# Substitutions in a nanobody designed against a probable Fe(2+)-trafficking protein

The starting design was a nanobody (VHH) of 118 residues that could not be placed with confidence anywhere on its target, a probable Fe(2+)-trafficking protein. All structures and binding changes described here were computed, not measured, and reflect how a structure prediction model judged each interface.

Target sequence: MQRIIFCEYEQRDTEGLDFVPYPGELGQKIFACIGKVGWAAWLVHQTMLINENRLSPRNPSHRAFLEEELNKFLFERRVAKPEGYIEPDA

Starting design: EVQLVESGGGLVQPGRSLTLSCAASGFISNVNGMGWYRQAPGKQRELVAAIALFGINYADSVKGRFTISRDNAKNSIYLQMNSLRPEDTALYYCARQRPRGGTVDSVWGQGTQVTVSS

In silico complex, binder last:
């Protein structure tokens, strides 16, 4: 049975994730508060950020940048995107 | 389409070690999470270990005993299981998150059995 949570990104009840997708307390917050649609939107955005800024996961400063962007994207703004639209840059 | 194939399970005595492998067909982005899950008979599936861009997450019951790793050149993730206990007996699944149609699917393998018994 699917788990229903209130998604802070979409501001509606929706299906939650199947596992904790991020380490630490932030991962628990994402698991509790972000649904599959919101997380998928972040994953697309993250890929864009990595490609556009040539980020490396081995670089601690790049990881810190991505974590800051994750918080901004999921929790500090509420966005309803048109279906099928992907924003190229933030 | 991505397919995941687990291997490396078996019957071992308590205290011994096993290494599980999960091979993926198709593209695996290093930004997507992958992980190992297990399900014992009559219990719900539980997270064992997950690996993603930002780091690794372990279940409390396996911390210090299990290690997840990834080899992107081989499209594979691994689970090194040390100091195995009878409570680790389960069907172990490899899984990954896949963005699809504006949402996230989980793609699962068929599982590999690990049995820890004297």

Residues are numbered sequentially along each chain, not by an antibody scheme. Every substitution was made in the binder, and each design was compared with the baseline, meaning the best design up to that point.

## 1. S106R

S106R, in CDR3, was predicted to weaken binding. It exchanged a small hydroxyl side chain for a long, positively charged one, but neither version had a reliable pose from which to read a cause. Serine was retained.

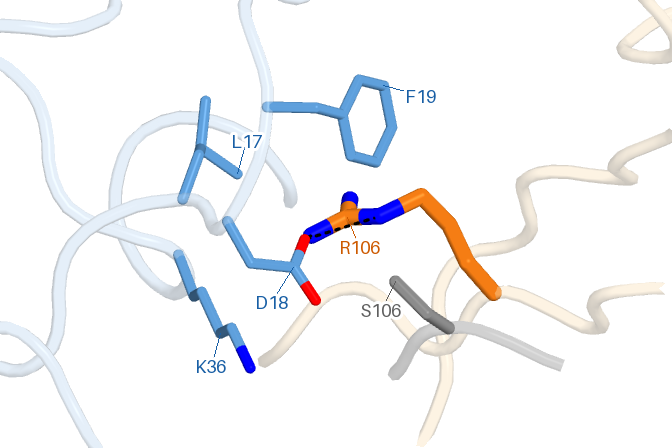
S106R, with the old side chain in gray, the new one in orange, and target residues L17, D18, F19 and K36 in blue. The close-ups each come from a single predicted structure, whose polar contacts are dashed; the description keeps to bonds found in a majority of the models.

## 2. G102S

The G102S design, also altered in CDR3, was a poorer predicted binder and was set aside. Glycine permits backbone conformations that serine disfavors, so the loop may have lost useful freedom, although the placement was too uncertain to show this.

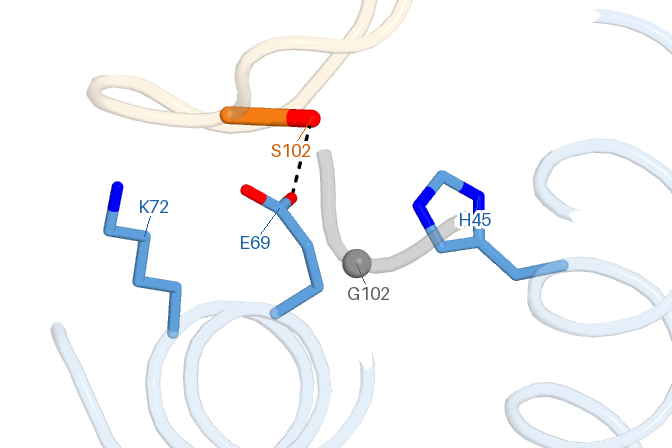
G102S near target H45, E69 and K72, with the old binder laid onto the new pose.

## 3. L53V

In CDR2, L53V left predicted binding about the same. Shortening this hydrophobic side chain did nothing to settle the binder on the target, and the baseline kept its leucine.

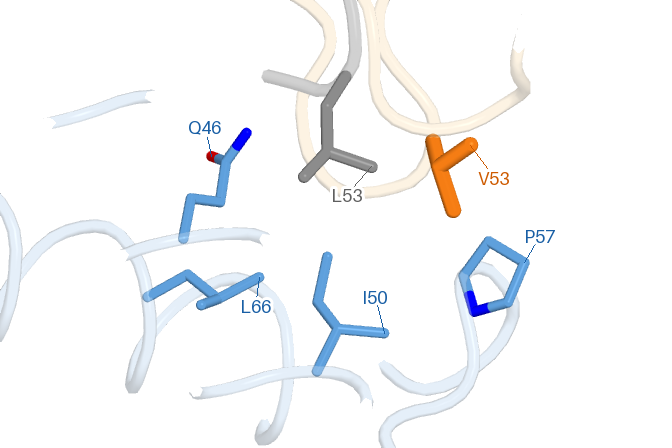
L53V with target Q46, I50, P57 and L66.

## 4. S106G

S106G made little difference to predicted binding and was not adopted. The pose remained undefined, but the contrast with arginine suggested that this CDR3 position tolerated losing its side chain more readily than gaining a large, charged one.

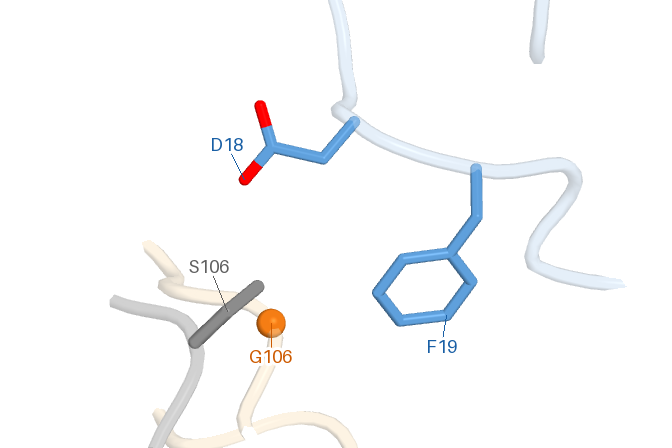
S106G beside target D18 and F19.

## 5. F54L

The CDR2 substitution F54L was predicted to impair binding and was discarded. Leucine preserved hydrophobic character but lacked the flat aromatic ring, a possible cause that could not be checked without dependable contacts.

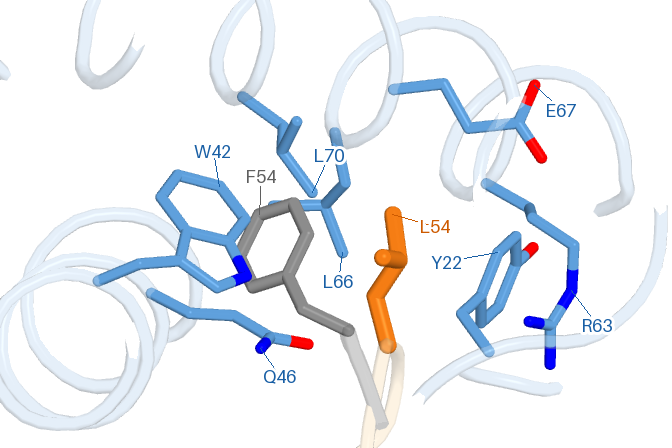
F54L among target Y22, W42, Q46, R63, L66, E67 and L70, with the old binder superimposed on the new pose.

## 6. F54V

With F54V, the design was predicted to bind worse, so phenylalanine stayed. Again no trustworthy pose emerged. Two smaller aliphatic residues had now fallen short, which implied that hydrophobicity alone was insufficient at this position.

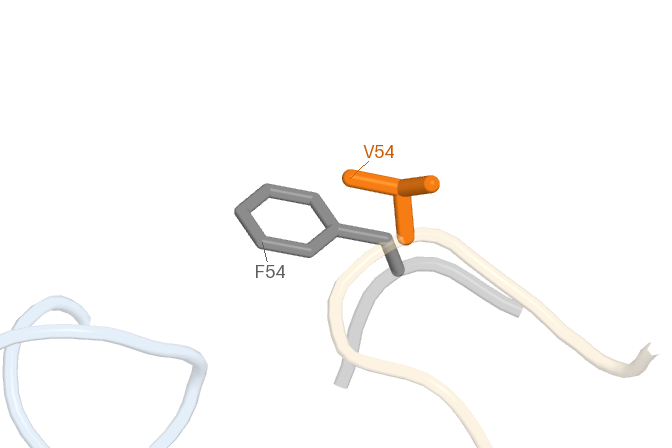
F54V, with the old binder laid onto the new pose and no target residue near enough to draw.

## 7. Q97A

Q97A, in CDR3, gave a poorer predicted binder and was dropped. Alanine removed both the reach of glutamine and its hydrogen-bonding amide. With the binder's position unresolved, neither loss could be tied to a target residue.

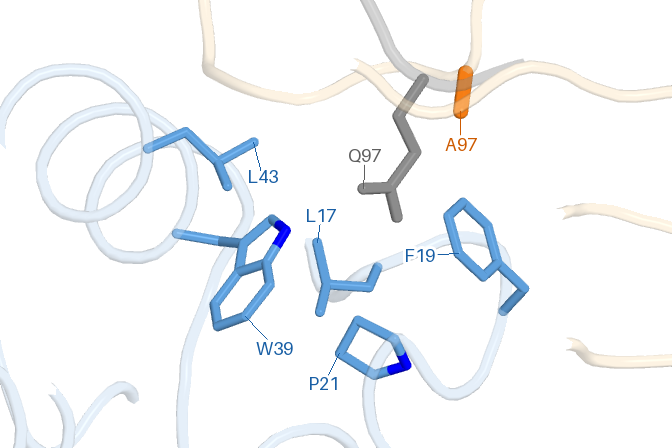
Q97A with target L17, F19, P21, W39 and L43.

## 8. V104W

The V104W design was predicted to bind more weakly, and valine remained. Tryptophan may have been too bulky for this part of CDR3, though there was no reliable pose in which to identify a clash.

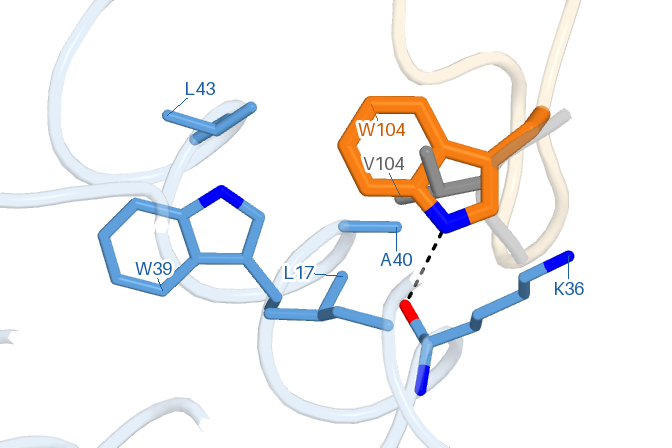
V104W with target L17, K36, W39, A40 and L43.

## 9. Q97I

Q97I was predicted to weaken binding, leaving the starting design as the baseline. The complex was still too uncertain to interpret. Since both a small and a larger nonpolar residue had fared worse than glutamine, position 97 seemed to favor a polar group.

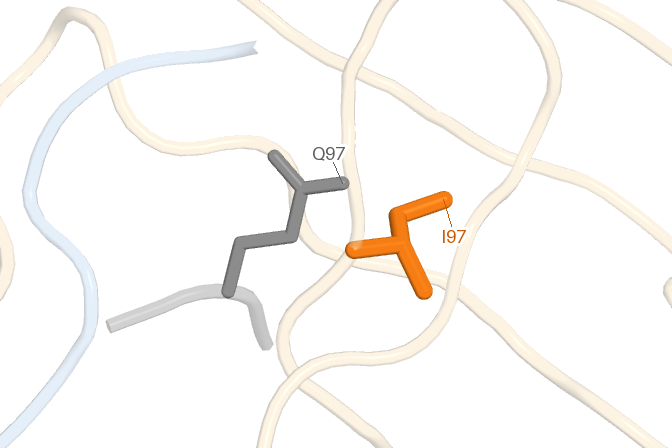
Q97I, with the old binder superimposed on the new pose and no target residue within drawing distance.

## 10. V104I

V104I was predicted to improve binding, and this design became the baseline. For the first time the binder took up a defined pose, with I104 of CDR3 resting against L17 in a target loop and against the helical target residues K36, W39 and A40.

These residues offered a largely nonpolar surface, since even lysine has a hydrocarbon stem. Isoleucine, one carbon larger than valine, plausibly filled the space against it without the bulk of tryptophan.

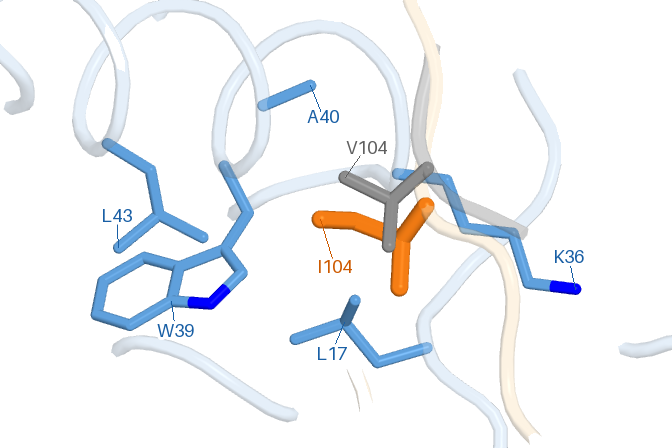
V104I with target L17, K36, W39, A40 and L43.

## 11. F54Y

Predicted binding was essentially unchanged by F54Y, which was not carried forward. The binder's F54 had lain against target P57, R63 and L66, whereas tyrosine met target Y22 and P23. The two rings thus found different partners with similar results. Together with the leucine and valine designs, this suggested that an aromatic side chain mattered more than the presence of a hydroxyl.

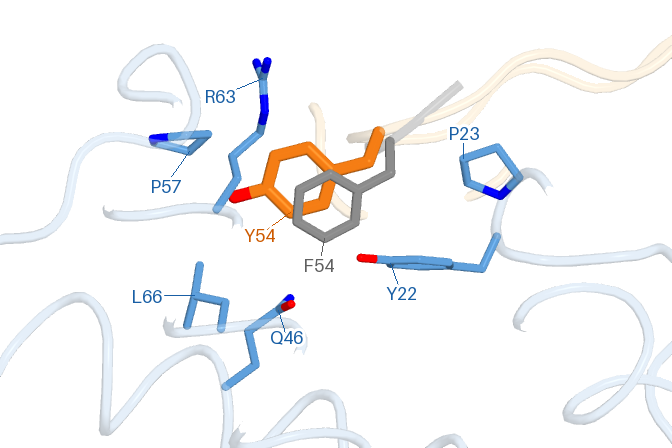
F54Y with target Y22, P23, Q46, P57, R63 and L66, the old binder overlaid on the new pose.

## 12. N32I

N32I, in CDR1, produced a better predicted binder and joined V104I in the baseline. Asparagine had made no consistent contact with the target, while isoleucine packed against the helical target residue L43, a natural pairing of aliphatic side chains.

The pose also moved. Binder Q97 gained a hydrogen bond to target D18, binder S106 gained one to target K36, and binder F54 left target P57, R63 and L66. The benefit may therefore have come from the rearranged interface as well as from the new local contact.

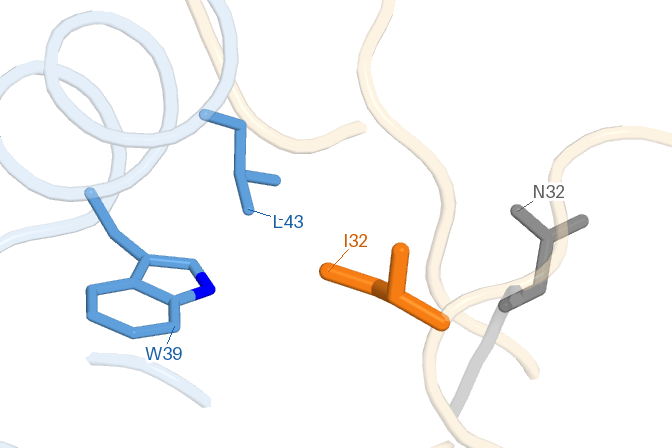
N32I near target W39 and L43, with the old binder laid onto the new pose.

## 13. I104V

The reversion I104V was predicted to impair binding. Valine still touched target L17 and K36 but no longer reached W39 and A40. This supported the inference that isoleucine's extra carbon helped by extending the packing onto the target helix, even after the change of pose. I104 was kept.

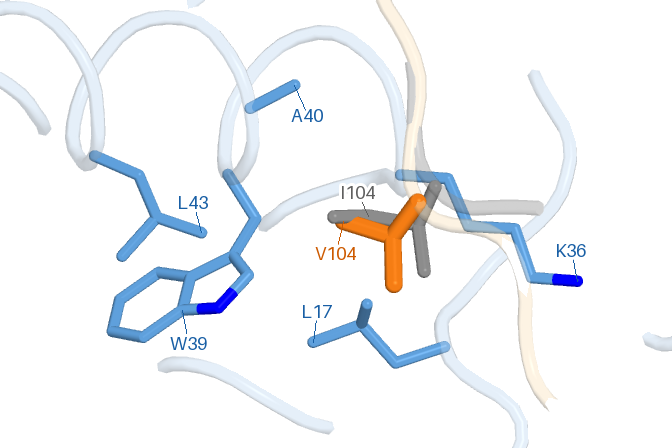
I104V with target L17, K36, W39, A40 and L43.

## 14. Q97E

The Q97E design was predicted to bind far more tightly and became the baseline. Glutamine had packed against target D18 and F19, forming hydrogen bonds to both backbones and to the D18 side chain. Glutamate kept that packing, extended it to target L17, and retained the bond to the D18 backbone. Elsewhere in CDR3, T103 came against target V37, while P99 lost contact with target L43.

These contacts did not readily explain so large a gain, particularly as E97 brought a negative charge close to that of target D18. A carboxylate is a strong acceptor for backbone amide hydrogens, and this may have outweighed the repulsion. Such a role would also fit the poorer results with alanine and isoleucine, whose side chains cannot accept hydrogen bonds.

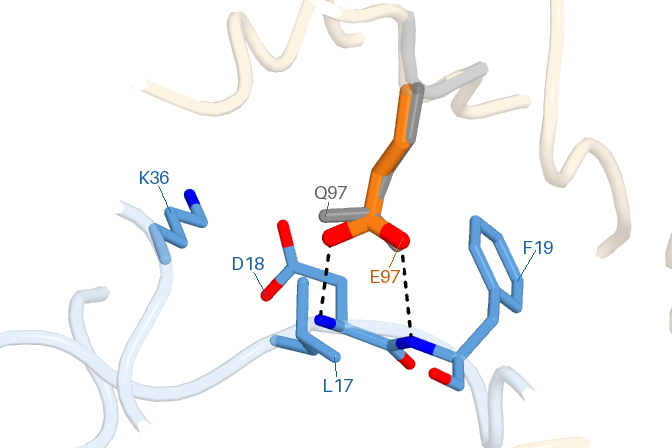
Q97E with target L17, D18, F19 and K36.

## 15. A52L

A52L, in CDR2, was predicted to strengthen binding and was carried forward. Alanine had only grazed target V20, whereas leucine reached the ring of target F19, probably burying more of that hydrophobic side chain. In addition, binder F54 gained contact with target V20 and binder P99 returned to target L43, although binder T103 parted from target V37.

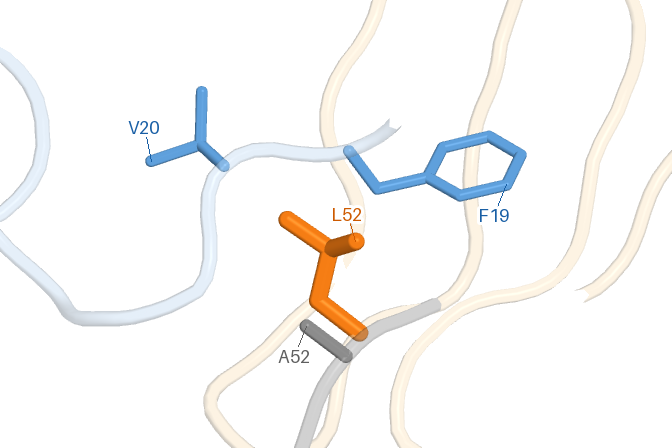
A52L beside target F19 and V20.

## 16. S106Y

S106Y gave a far poorer predicted binder and was rejected. In the baseline, this CDR3 serine formed hydrogen bonds to both D18 and K36 of the target, and with tyrosine the binder could no longer be placed reliably. Tyrosine also has a hydroxyl, but carries it at the far end of a rigid ring that probably did not fit. Crowding would agree with the earlier designs, in which arginine was unfavorable and glycine was tolerated.

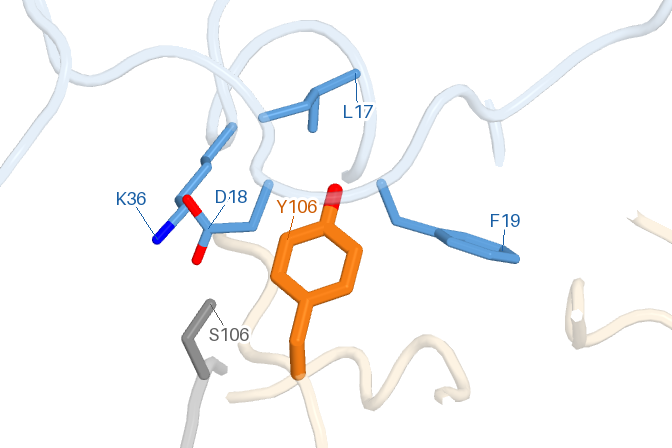
S106Y with target L17, D18, F19 and K36.

## 17. L52Y

With L52Y, the design was predicted to bind much worse, so leucine stayed. Tyrosine gave up the contact with target F19 and lay against target P21, Y22 and P23 as the binder shifted. Binder F54 left target V20, P21 and P23 for Q46 and L66, and binder L53 met target P57. The larger, more polar residue seemed to have displaced F54 from the target loop, and the new contacts evidently did not compensate.

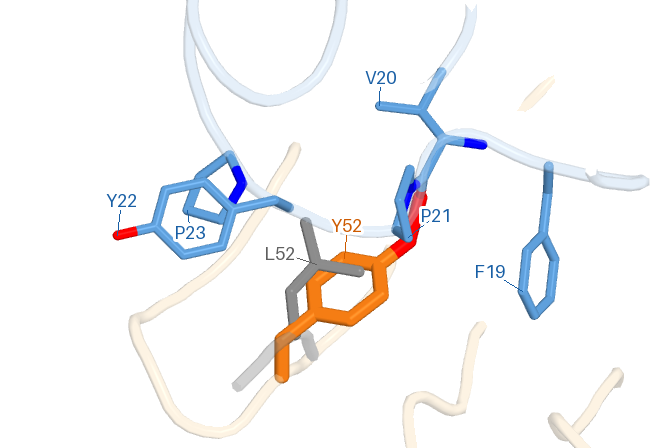
L52Y with target F19, V20, P21, Y22 and P23, the old binder superimposed on the new pose.

## The best design and what the target favored

The best design was design 15, which combined N32I, A52L, Q97E and V104I. It was a far better predicted binder than the starting design, and its interface was modelled with confidence.

Final design: EVQLVESGGGLVQPGRSLTLSCAASGFISNVIGMGWYRQAPGKQRELVAAILLFGINYADSVKGRFTISRDNAKNSIYLQMNSLRPEDTALYYCARERPRGGTIDSVWGQGTQVTVSS

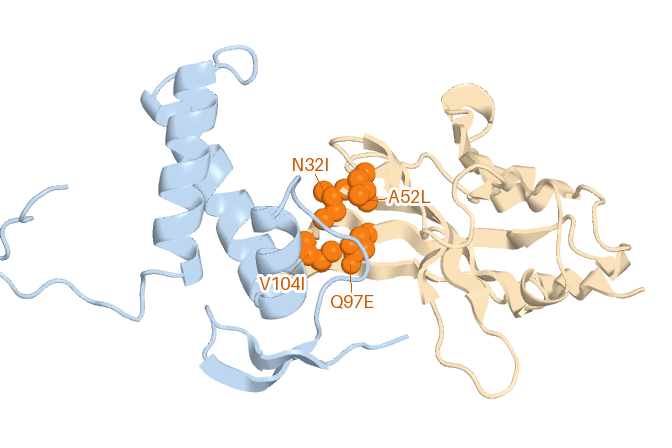
The whole final complex, with the target in pale blue, the binder in pale orange, and the side chains that differ from the start as orange spheres.

The interface centered on the target loop from L17 to P23. Target F19 was surrounded by binder A50 and L52 from CDR2, A95 and E97 from CDR3, and Y37 and L47 from the framework. Target D18 formed hydrogen bonds with binder S106 and, through its backbone, with binder Y37 and E97. In this complex E97 also bonded to the backbone of target F19. The binder's framework further contributed R45 and W108 against target M1, with W108 also touching D18, while binder P99 and I104 covered the neighboring helical surface. The framework contacts were never varied, so their individual importance remained untested.

For this target, the predictions favored aliphatic side chains of closely matched size: leucine at binder position 52 against target F19, and isoleucine at 104 against target L17, K36, W39 and A40. Isoleucine was also preferred to asparagine at 32, although its contact with target L43 was not evident in the final complex. Position 54 did best with an aromatic ring, which ultimately lay along target V20 to P23. The favored polar residues were glutamate at 97, bonded to the target backbone despite a nearby like charge, and a small serine at 106, bridging target D18 and K36.

The predictions disfavored excess bulk in the binder, namely tyrosine at 52, tryptophan at 104, and tyrosine or arginine at 106. They also disfavored residues too short to complete the packing at 52 and 104, aliphatic replacements at 54 and 97, and serine in place of G102. Several of these preferences came from designs without a defined pose, so their structural explanations remained tentative.